The starting design was a 64-residue minibinder that laid two helices against its target, a phage integrase N-terminal SAM-like domain-containing protein from Actinomycetes. All structures and outcomes here are a model's predictions, plausible but not experimentally verified.

Target sequence: MFDAMLRGWRAQQESRGLKDETIDPRERLIRRFLDFANGYPWQWTLAHMDEWSASLTREKRLAPSTIRSYQGTVRLFTEFLIDARYGWGPACEEAFGAYPVAIAHEWNTLPHLQDYEGDPEARPFTREELQRCRRRINSPCSA

Starting binder: MSEEEREKRFYRVLAKIAVSILEDKDADPEARRYAKGVLEAIESEPSFEDDEEVQELLERAKKQ

Here is the predicted structure of the unmutated complex.
Amino acid sequence: MFDAMLRGWRAQQESRGLKDETIDPRERLIRRFLDFANGYPWQWTLAHMDEWSASLTREKRLAPSTIRSYQGTVRLFTEFLIDARYGWGPACEEAFGAYPVAIAHEWNTLPHLQDYEGDPEARPFTREELQRCRRRINSPCSA
Amino acid sequence: MSEEEREKRFYRVLAKIAVSILEDKDADPEARRYAKGVLEAIESEPSFEDDEEVQELLERAKKQ
Repeated sequence: MFDAMLRGWRAQQESRGLKDETIDPRERLIRRFLDFANGYPWQWTLAHMDEWSASLTREKRLAPSTIRSYQGTVRLFTEFLIDARYGWGPACEEAFGAYPVAIAHEWNTLPHLQDYEGDPEARPFTREELQRCRRRINSPCSA
Repeated sequence: MSEEEREKRFYRVLAKIAVSILEDKDADPEARRYAKGVLEAIESEPSFEDDEEVQELLERAKKQ
């Protein structure tokens, strides 16, 4: 079950051009979170996230940028599981009577100093906004 | 229901959704790559070799 979720998430990351050097540490981190929560992704809660975040600060004394990266990894994985395009929610609900939910939010993770890099491309009006306009091709004439 | 049977139900639903993605000509390329990855993972699991429903789903996916 969980191995299939990670394999599916690897496929998504590869389709976006990510390499093993980026994907492998992310998978290791998600396995560590799984062990901490002592439960599957459809059982994860805000409490698990909060307790895990506190443990990173208190017990491991990690730098804030490292903690933010770890929290971001959990956010990306749970966003992948929740995304309706991939079907994990329905599969979990049918088999287990529960589904993955968002557990990492802006209000329970470390903030970035800025939402952008400080370079011109960090402006809110970027490639993502243009891609959003083009991703939704539902017109039969546009095919 | 046993843990093994729950796991099989999970994979059957997941396979069905992945096949639906591959059969949807409007699905974006990222979703299609994901669906192929999911079905490859299921096909590599020995426990599904005698699962008739899963094997039918895998056959449908190959036509895409």

The binder's first helix rested Phe10, Val13 and Leu14 on a largely nonpolar patch around the target's Trp88 and Ala91. Its second helix set Tyr34 against the target's aromatic residues and Glu30 against a pair of target arginines. Each mutant was compared with the parent sequence, meaning the best design up to that point.

Val13→Arg replaced a small side chain lying against the target's Ala91 and Glu94. This mutant was predicted to bind less favorably than the parent sequence. It had no reliable pose, but arginine may have been too long and polar here, despite the nearby glutamate.

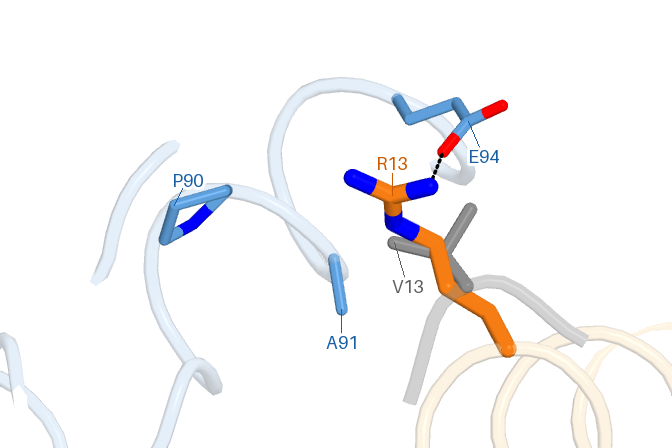
Val13→Arg beside target Pro90, Ala91 and Glu94, with the old side chain gray, the new one orange and target residues blue. The close-ups each come from a single predicted structure, whose polar contacts are dashed; some don't hold up in repeat predictions, and the text doesn't count them.

Val13→Tyr altered the same contact, along with Ile21→Met at a position that grazed the target's Arg85. The modelled complex seemed more loosely bound. Its geometry was uncertain; crowding by the tyrosine was plausible, though the methionine could have contributed.

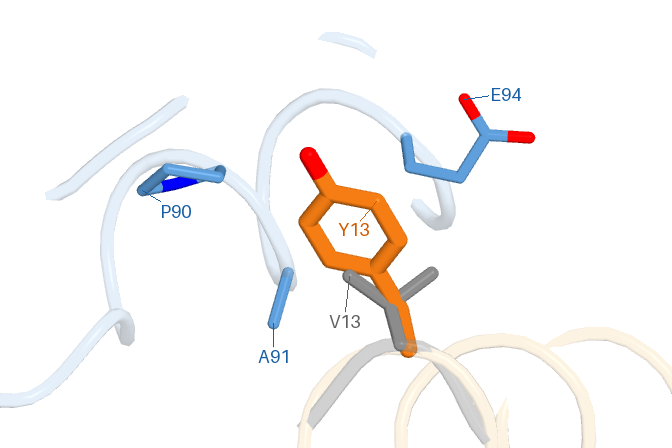
Val13→Tyr, overlaid on the earlier pose, with target Pro90, Ala91 and Glu94.

Phe10→Glu and Glu30→Leu came together. Phe10 had nestled among the target's Met1, Met5, Trp88, Ala91, Cys92 and Phe96, while Glu30 had formed salt bridges with target Arg16 and Arg85. Predicted engagement faded, and no dependable pose emerged. Burying a charge in a greasy pocket is costly, making Glu10 the likelier culprit.

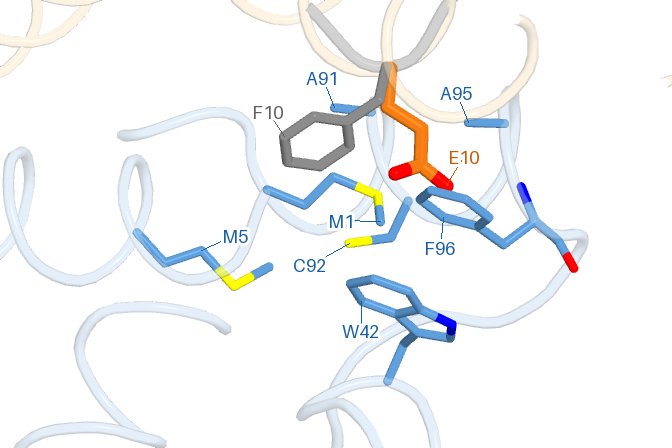
Phe10→Glu, overlaid on the earlier pose, with target residues including Met1, Met5 and Phe96.

Tyr34→Gln removed a ring that packed against the target's Gly8, Phe80, Tyr86 and Trp88 and hydrogen-bonded to Trp88 and the Tyr86 backbone. Computed affinity came out behind the parent sequence's. The mutant could not be placed confidently. Glutamine can hydrogen-bond, but presumably could not replace the ring's broad packing surface.

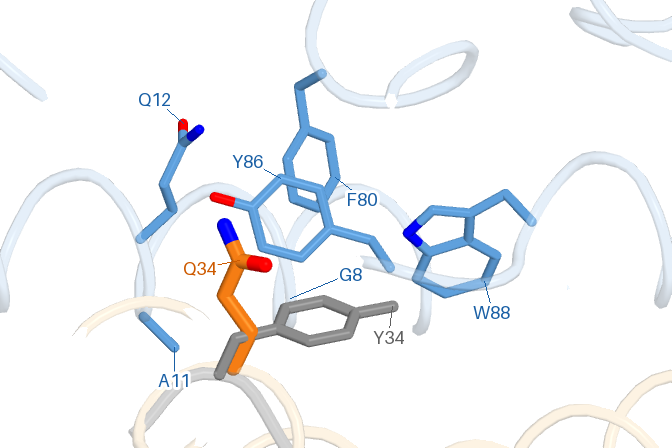
Tyr34→Gln, overlaid on the earlier pose, with target residues including Phe80, Tyr86 and Trp88.

Tyr11→Phe was paired with Ser44→Asn. Tyr11 had touched the target's Ala4 and hydrogen-bonded to its Met1 backbone; Ser44 had no lasting partner. Computed binding was less favorable, without a trustworthy pose. Losing the hydroxyl might have mattered, but the two substitutions could not be separated.

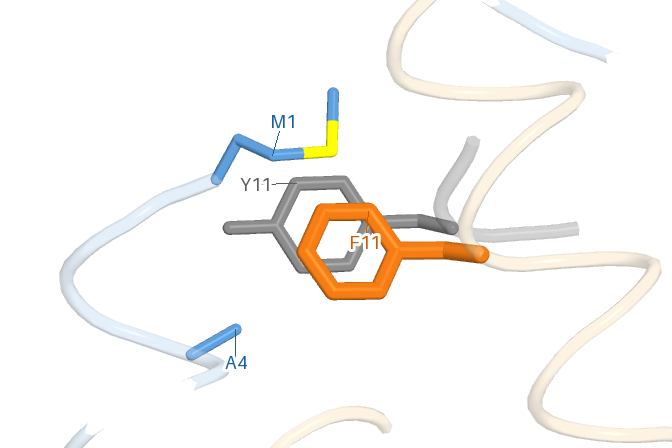
Tyr11→Phe beside target Met1 and Ala4.

Arg6→Trp and Arg33→Tyr exchanged two flexible, charged residues for aromatics. Arg6 had leaned on the target's Phe96, and Arg33 had hydrogen-bonded to the backbone of target Ser15. The predicted complex seemed looser. With its arrangement unresolved, the cause was unclear.

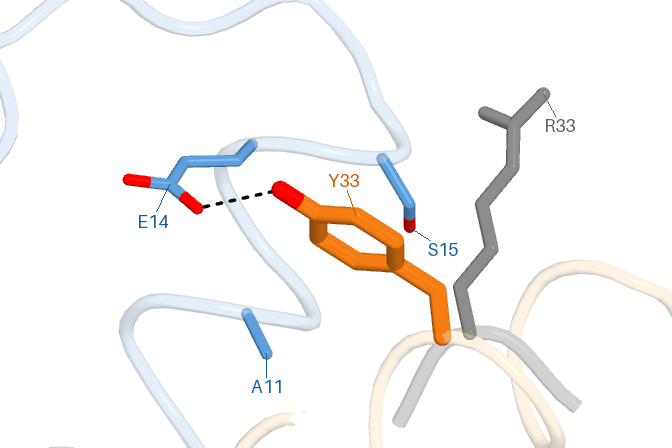
Arg33→Tyr beside target Ala11, Glu14 and Ser15.

Glu30→Ala removed the group that paired with the target's Arg16 and Arg85 and hydrogen-bonded to its Tyr86. Modelled engagement held about steady. Although the pose was uncertain, this suggested that the salt bridges added little, as is common where water competes for charges.

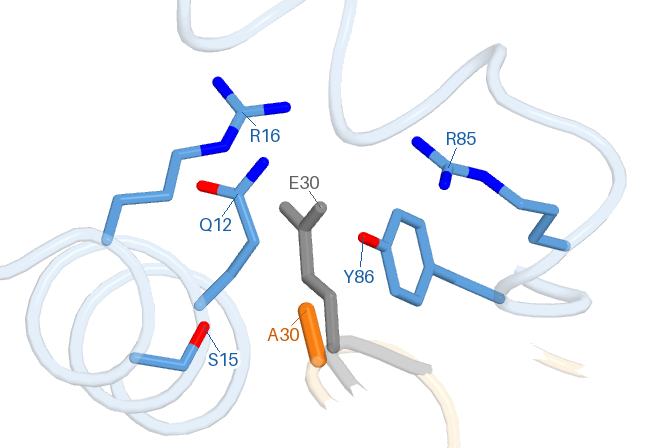
Glu30→Ala with target residues including Arg16, Arg85 and Tyr86.

Phe10→Ile changed the occupant of the pocket between the target's Met5, Trp88 and Phe96, while Tyr11→Phe again removed the hydroxyl near target Met1. Predicted affinity fell behind, with no convincing pose. Isoleucine may have underfilled the pocket, though either substitution could have been responsible.

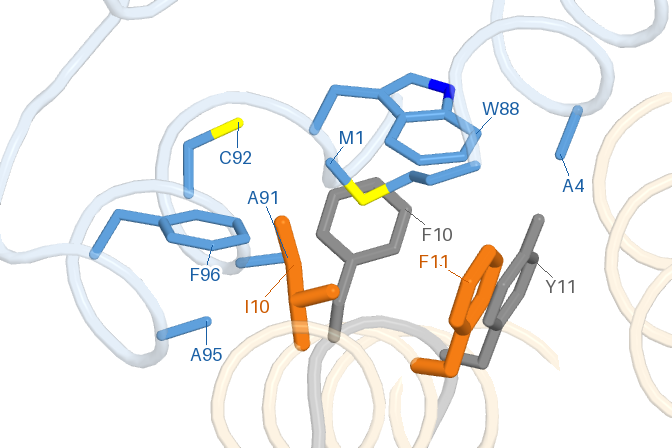
Phe10→Ile and Tyr11→Phe with target residues including Met1, Ala4, Trp88 and Phe96.

Arg33→His shortened the side chain that had reached the target's Ser15. This mutant was predicted to bind more favorably and became the parent sequence. His33 packed against target Ala11 and hydrogen-bonded to target Glu14; a compact polar ring probably suited that spacing. Elsewhere, binder Arg6 gained a hydrogen bond to the target's Ala95 backbone, and binder Val13 met target Pro90.

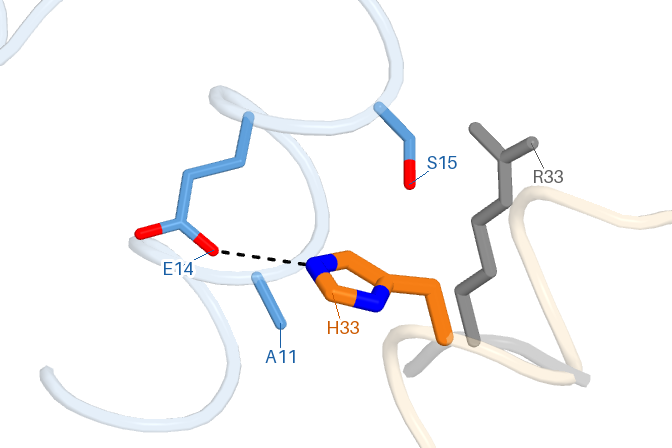
Arg33→His beside target Ala11, Glu14 and Ser15.

Leu14→Ile moved a branch point in a side chain resting on the target's Trp88. The modelled complex seemed far more tightly bound, and the substitution was kept. Ile14 touched both Trp88 and Ala91 of the target, and binder Ile17 now reached target Tyr86. Since leucine and isoleucine share size and chemistry, shape was the likely reason.

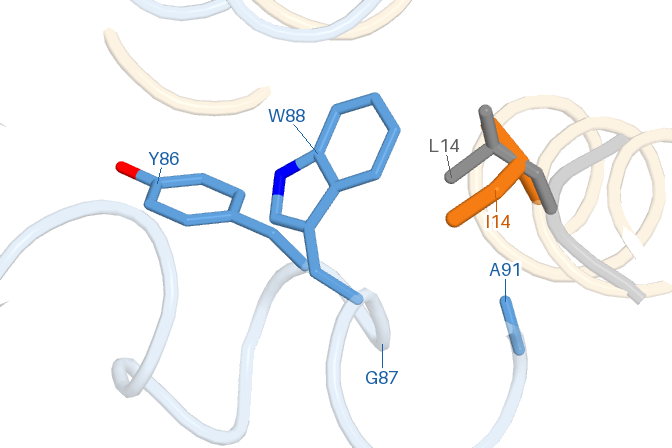
Leu14→Ile with target Tyr86, Gly87, Trp88 and Ala91.

Phe10→Ala trimmed the pocket-filling ring, and Glu30→Tyr replaced the partner of the target's Arg16 and Arg85. Predicted engagement faded sharply. Ala10 retained only target Met1 and Phe96, Tyr30 touched only target Ser15, and the binder's Arg6, Arg9 and Ile17 each lost an interaction. Given the earlier tolerance of alanine at position 30, the emptied pocket seemed the likelier cause.

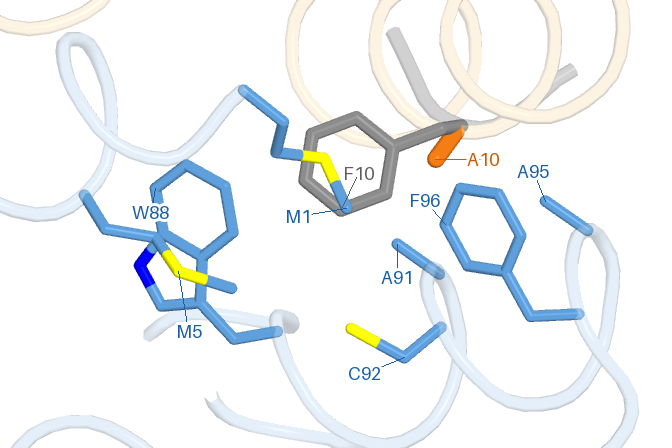
Phe10→Ala with target residues including Met1, Met5, Trp88 and Phe96.

Ser44→Glu put a charge at a position with no persistent target contact. Computed affinity came out about even, and the parent sequence stayed. The glutamate found no steady partner either, which probably explained the indifference.

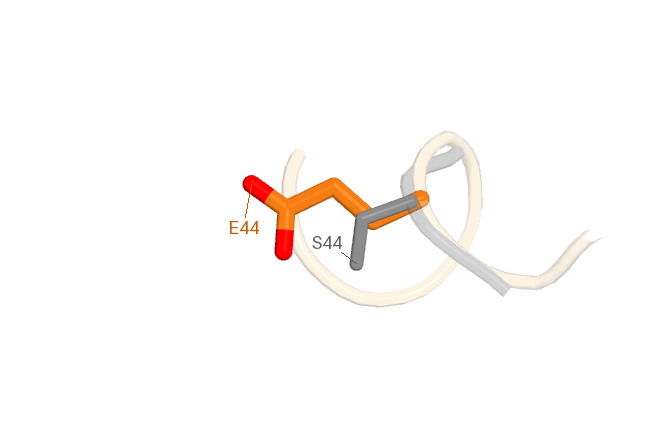
Ser44→Glu, with no target residue close enough to be drawn.

Tyr11→Trp enlarged the ring beside the target's Met1 and Ala4, while Ile17→Leu reshaped the contact with its Tyr86 and Gly87. Computed binding was far less favorable. No reliable pose was found; tryptophan may have been too bulky, but its effect was not isolated.

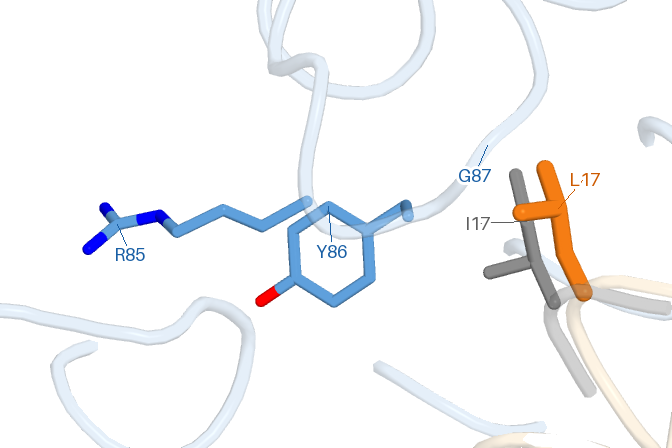
Ile17→Leu beside target Arg85, Tyr86 and Gly87.

Val13→Arg was tested again, now with the valine lying against the target's Pro90, Ala91 and Glu94. The predicted complex seemed much looser and lacked a settled geometry. The repeated result supported the idea that this spot suited a compact, nonpolar residue.

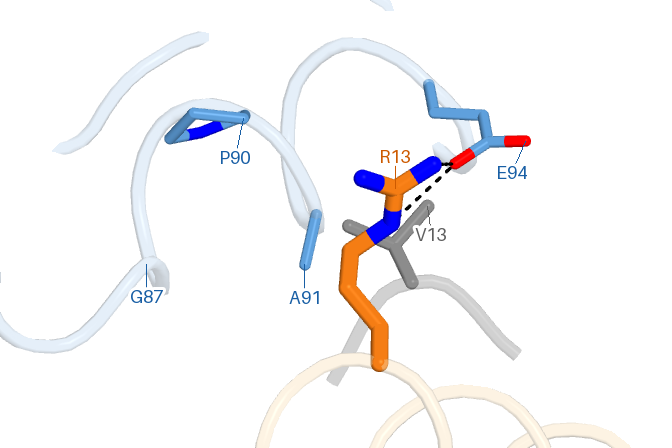
Val13→Arg with target Gly87, Pro90, Ala91 and Glu94.

Ile17→Ser came with His33→Asp. Ile17 had covered the target's Tyr86 and Gly87, and His33 had bridged its Ala11 and Glu14. Modelled engagement dropped steeply, leaving the pose in doubt. Serine offered little packing surface and aspartate could have repelled target Glu14, so both were plausible causes.

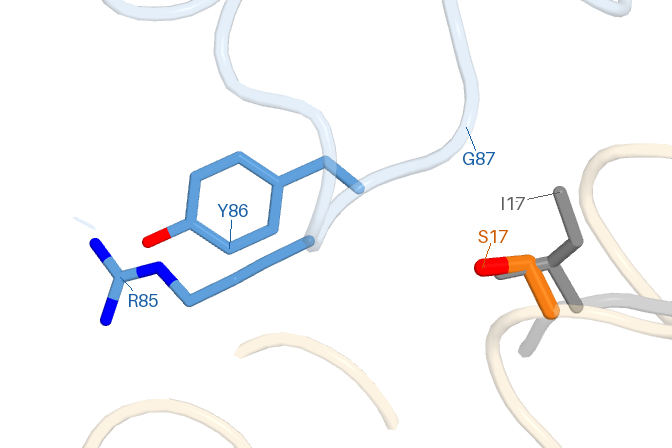
Ile17→Ser beside target Arg85, Tyr86 and Gly87.

Arg9→Val replaced a salt-bridge partner of the target's Glu94, and Ile17→Leu revisited the contact with its Tyr86 and Gly87. Predicted affinity came out ahead, and both were carried forward. Val9 packed against target Glu94 and Ala95, Leu17 kept Tyr86, and binder Ile14 picked up Gly87, while binder Glu30 lost its salt bridges. Closer nonpolar packing may have outweighed the lost charge pairs, though neither substitution could be credited alone. Leucine's acceptability here also cast suspicion on the earlier Trp11.

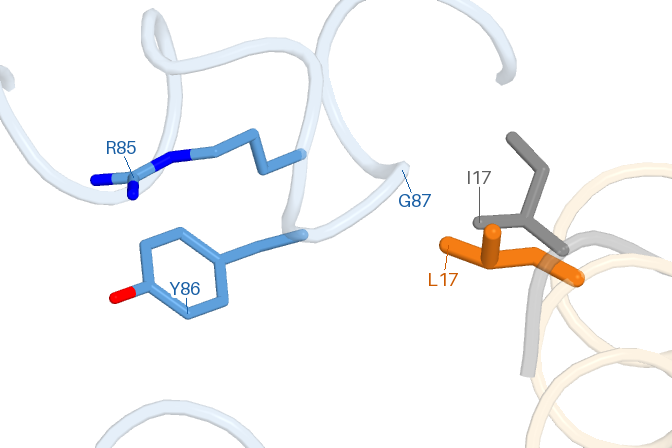
Ile17→Leu with the target's Arg85, Tyr86 and Gly87.

Tyr11→Asn removed the ring that touched and hydrogen-bonded to the target's Met1, while Ser44→Glu again altered an unpartnered position. The mutant was expected to bind more favorably and became the parent sequence. Asn11 only brushed Met1, but Glu44 now formed a salt bridge with target Arg7, and binder Glu45 hydrogen-bonded to the Met1 backbone. Since Glu44 alone had been neutral in an earlier background, the smaller residue at 11 perhaps let this end of the second helix settle closer.

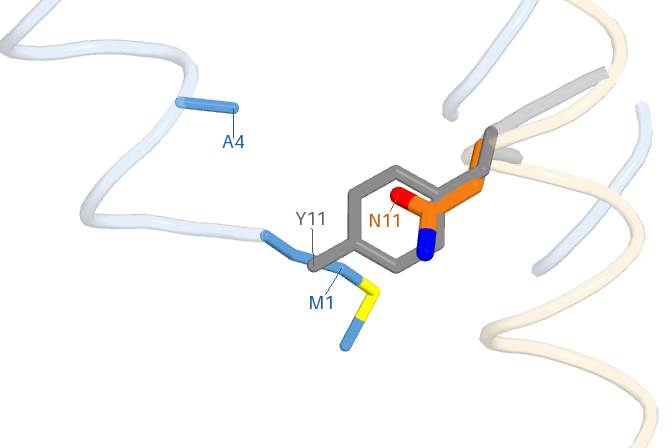
Tyr11→Asn beside target Met1 and Ala4.

Gly37→Ala added a methyl group where the binder skimmed the target's Arg7. The modelled complex seemed about as tightly bound, so glycine was retained. Ala37 only grazed target Arg7 and Ala11. Binder Phe10 gained contact with target Ala95 while binder Glu40 lost its salt bridge to Arg7, changes that may have offset each other.

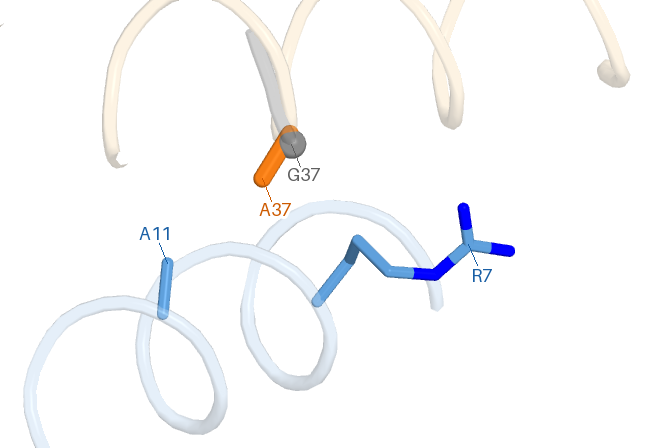
Gly37→Ala beside target Arg7 and Ala11.

The best design overall carried Arg9→Val, Tyr11→Asn, Leu14→Ile, Ile17→Leu, Arg33→His and Ser44→Glu. It was predicted to bind far better than the starting design, with a confidently modelled interface.

Final binder: MSEEEREKVFNRVIAKLAVSILEDKDADPEARHYAKGVLEAIEEEPSFEDDEEVQELLERAKKQ

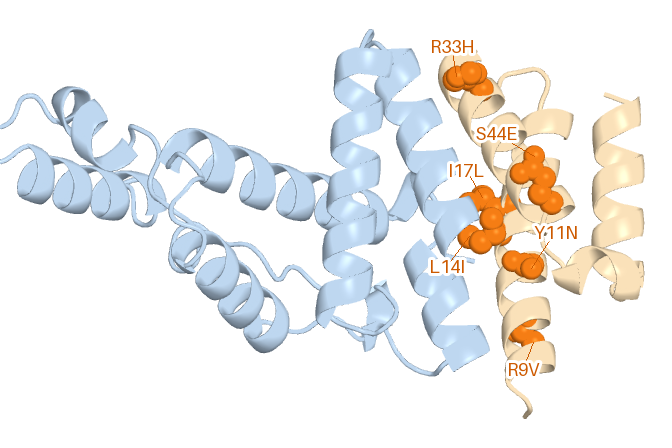
The whole final complex, with the target pale blue, the binder pale orange and side chains that differ from the start as orange spheres.

Taken together, the predictions favored a close-fitting nonpolar core around the target's Trp88. On the binder, that meant phenylalanine filling the pocket at 10, tyrosine packing and hydrogen-bonding at 34, compact valine at 13 and isoleucine at 14. Leucine or isoleucine at 17 covered target Tyr86, and valine at 9 fitted beside target Glu94 and Ala95.

At the rim, they favored histidine at 33 facing target Glu14, and asparagine at 11 in combination with glutamate at 44, which joined binder Glu40 at target Arg7. The salt bridges from positions 9 and 30 appeared dispensable.

The clearest things to avoid were arginine at 13 and glutamine in place of the ring at 34. Paired substitutions argued more tentatively against a smaller or charged residue at 10, tryptophan at 11, serine at 17 and an acid at 33.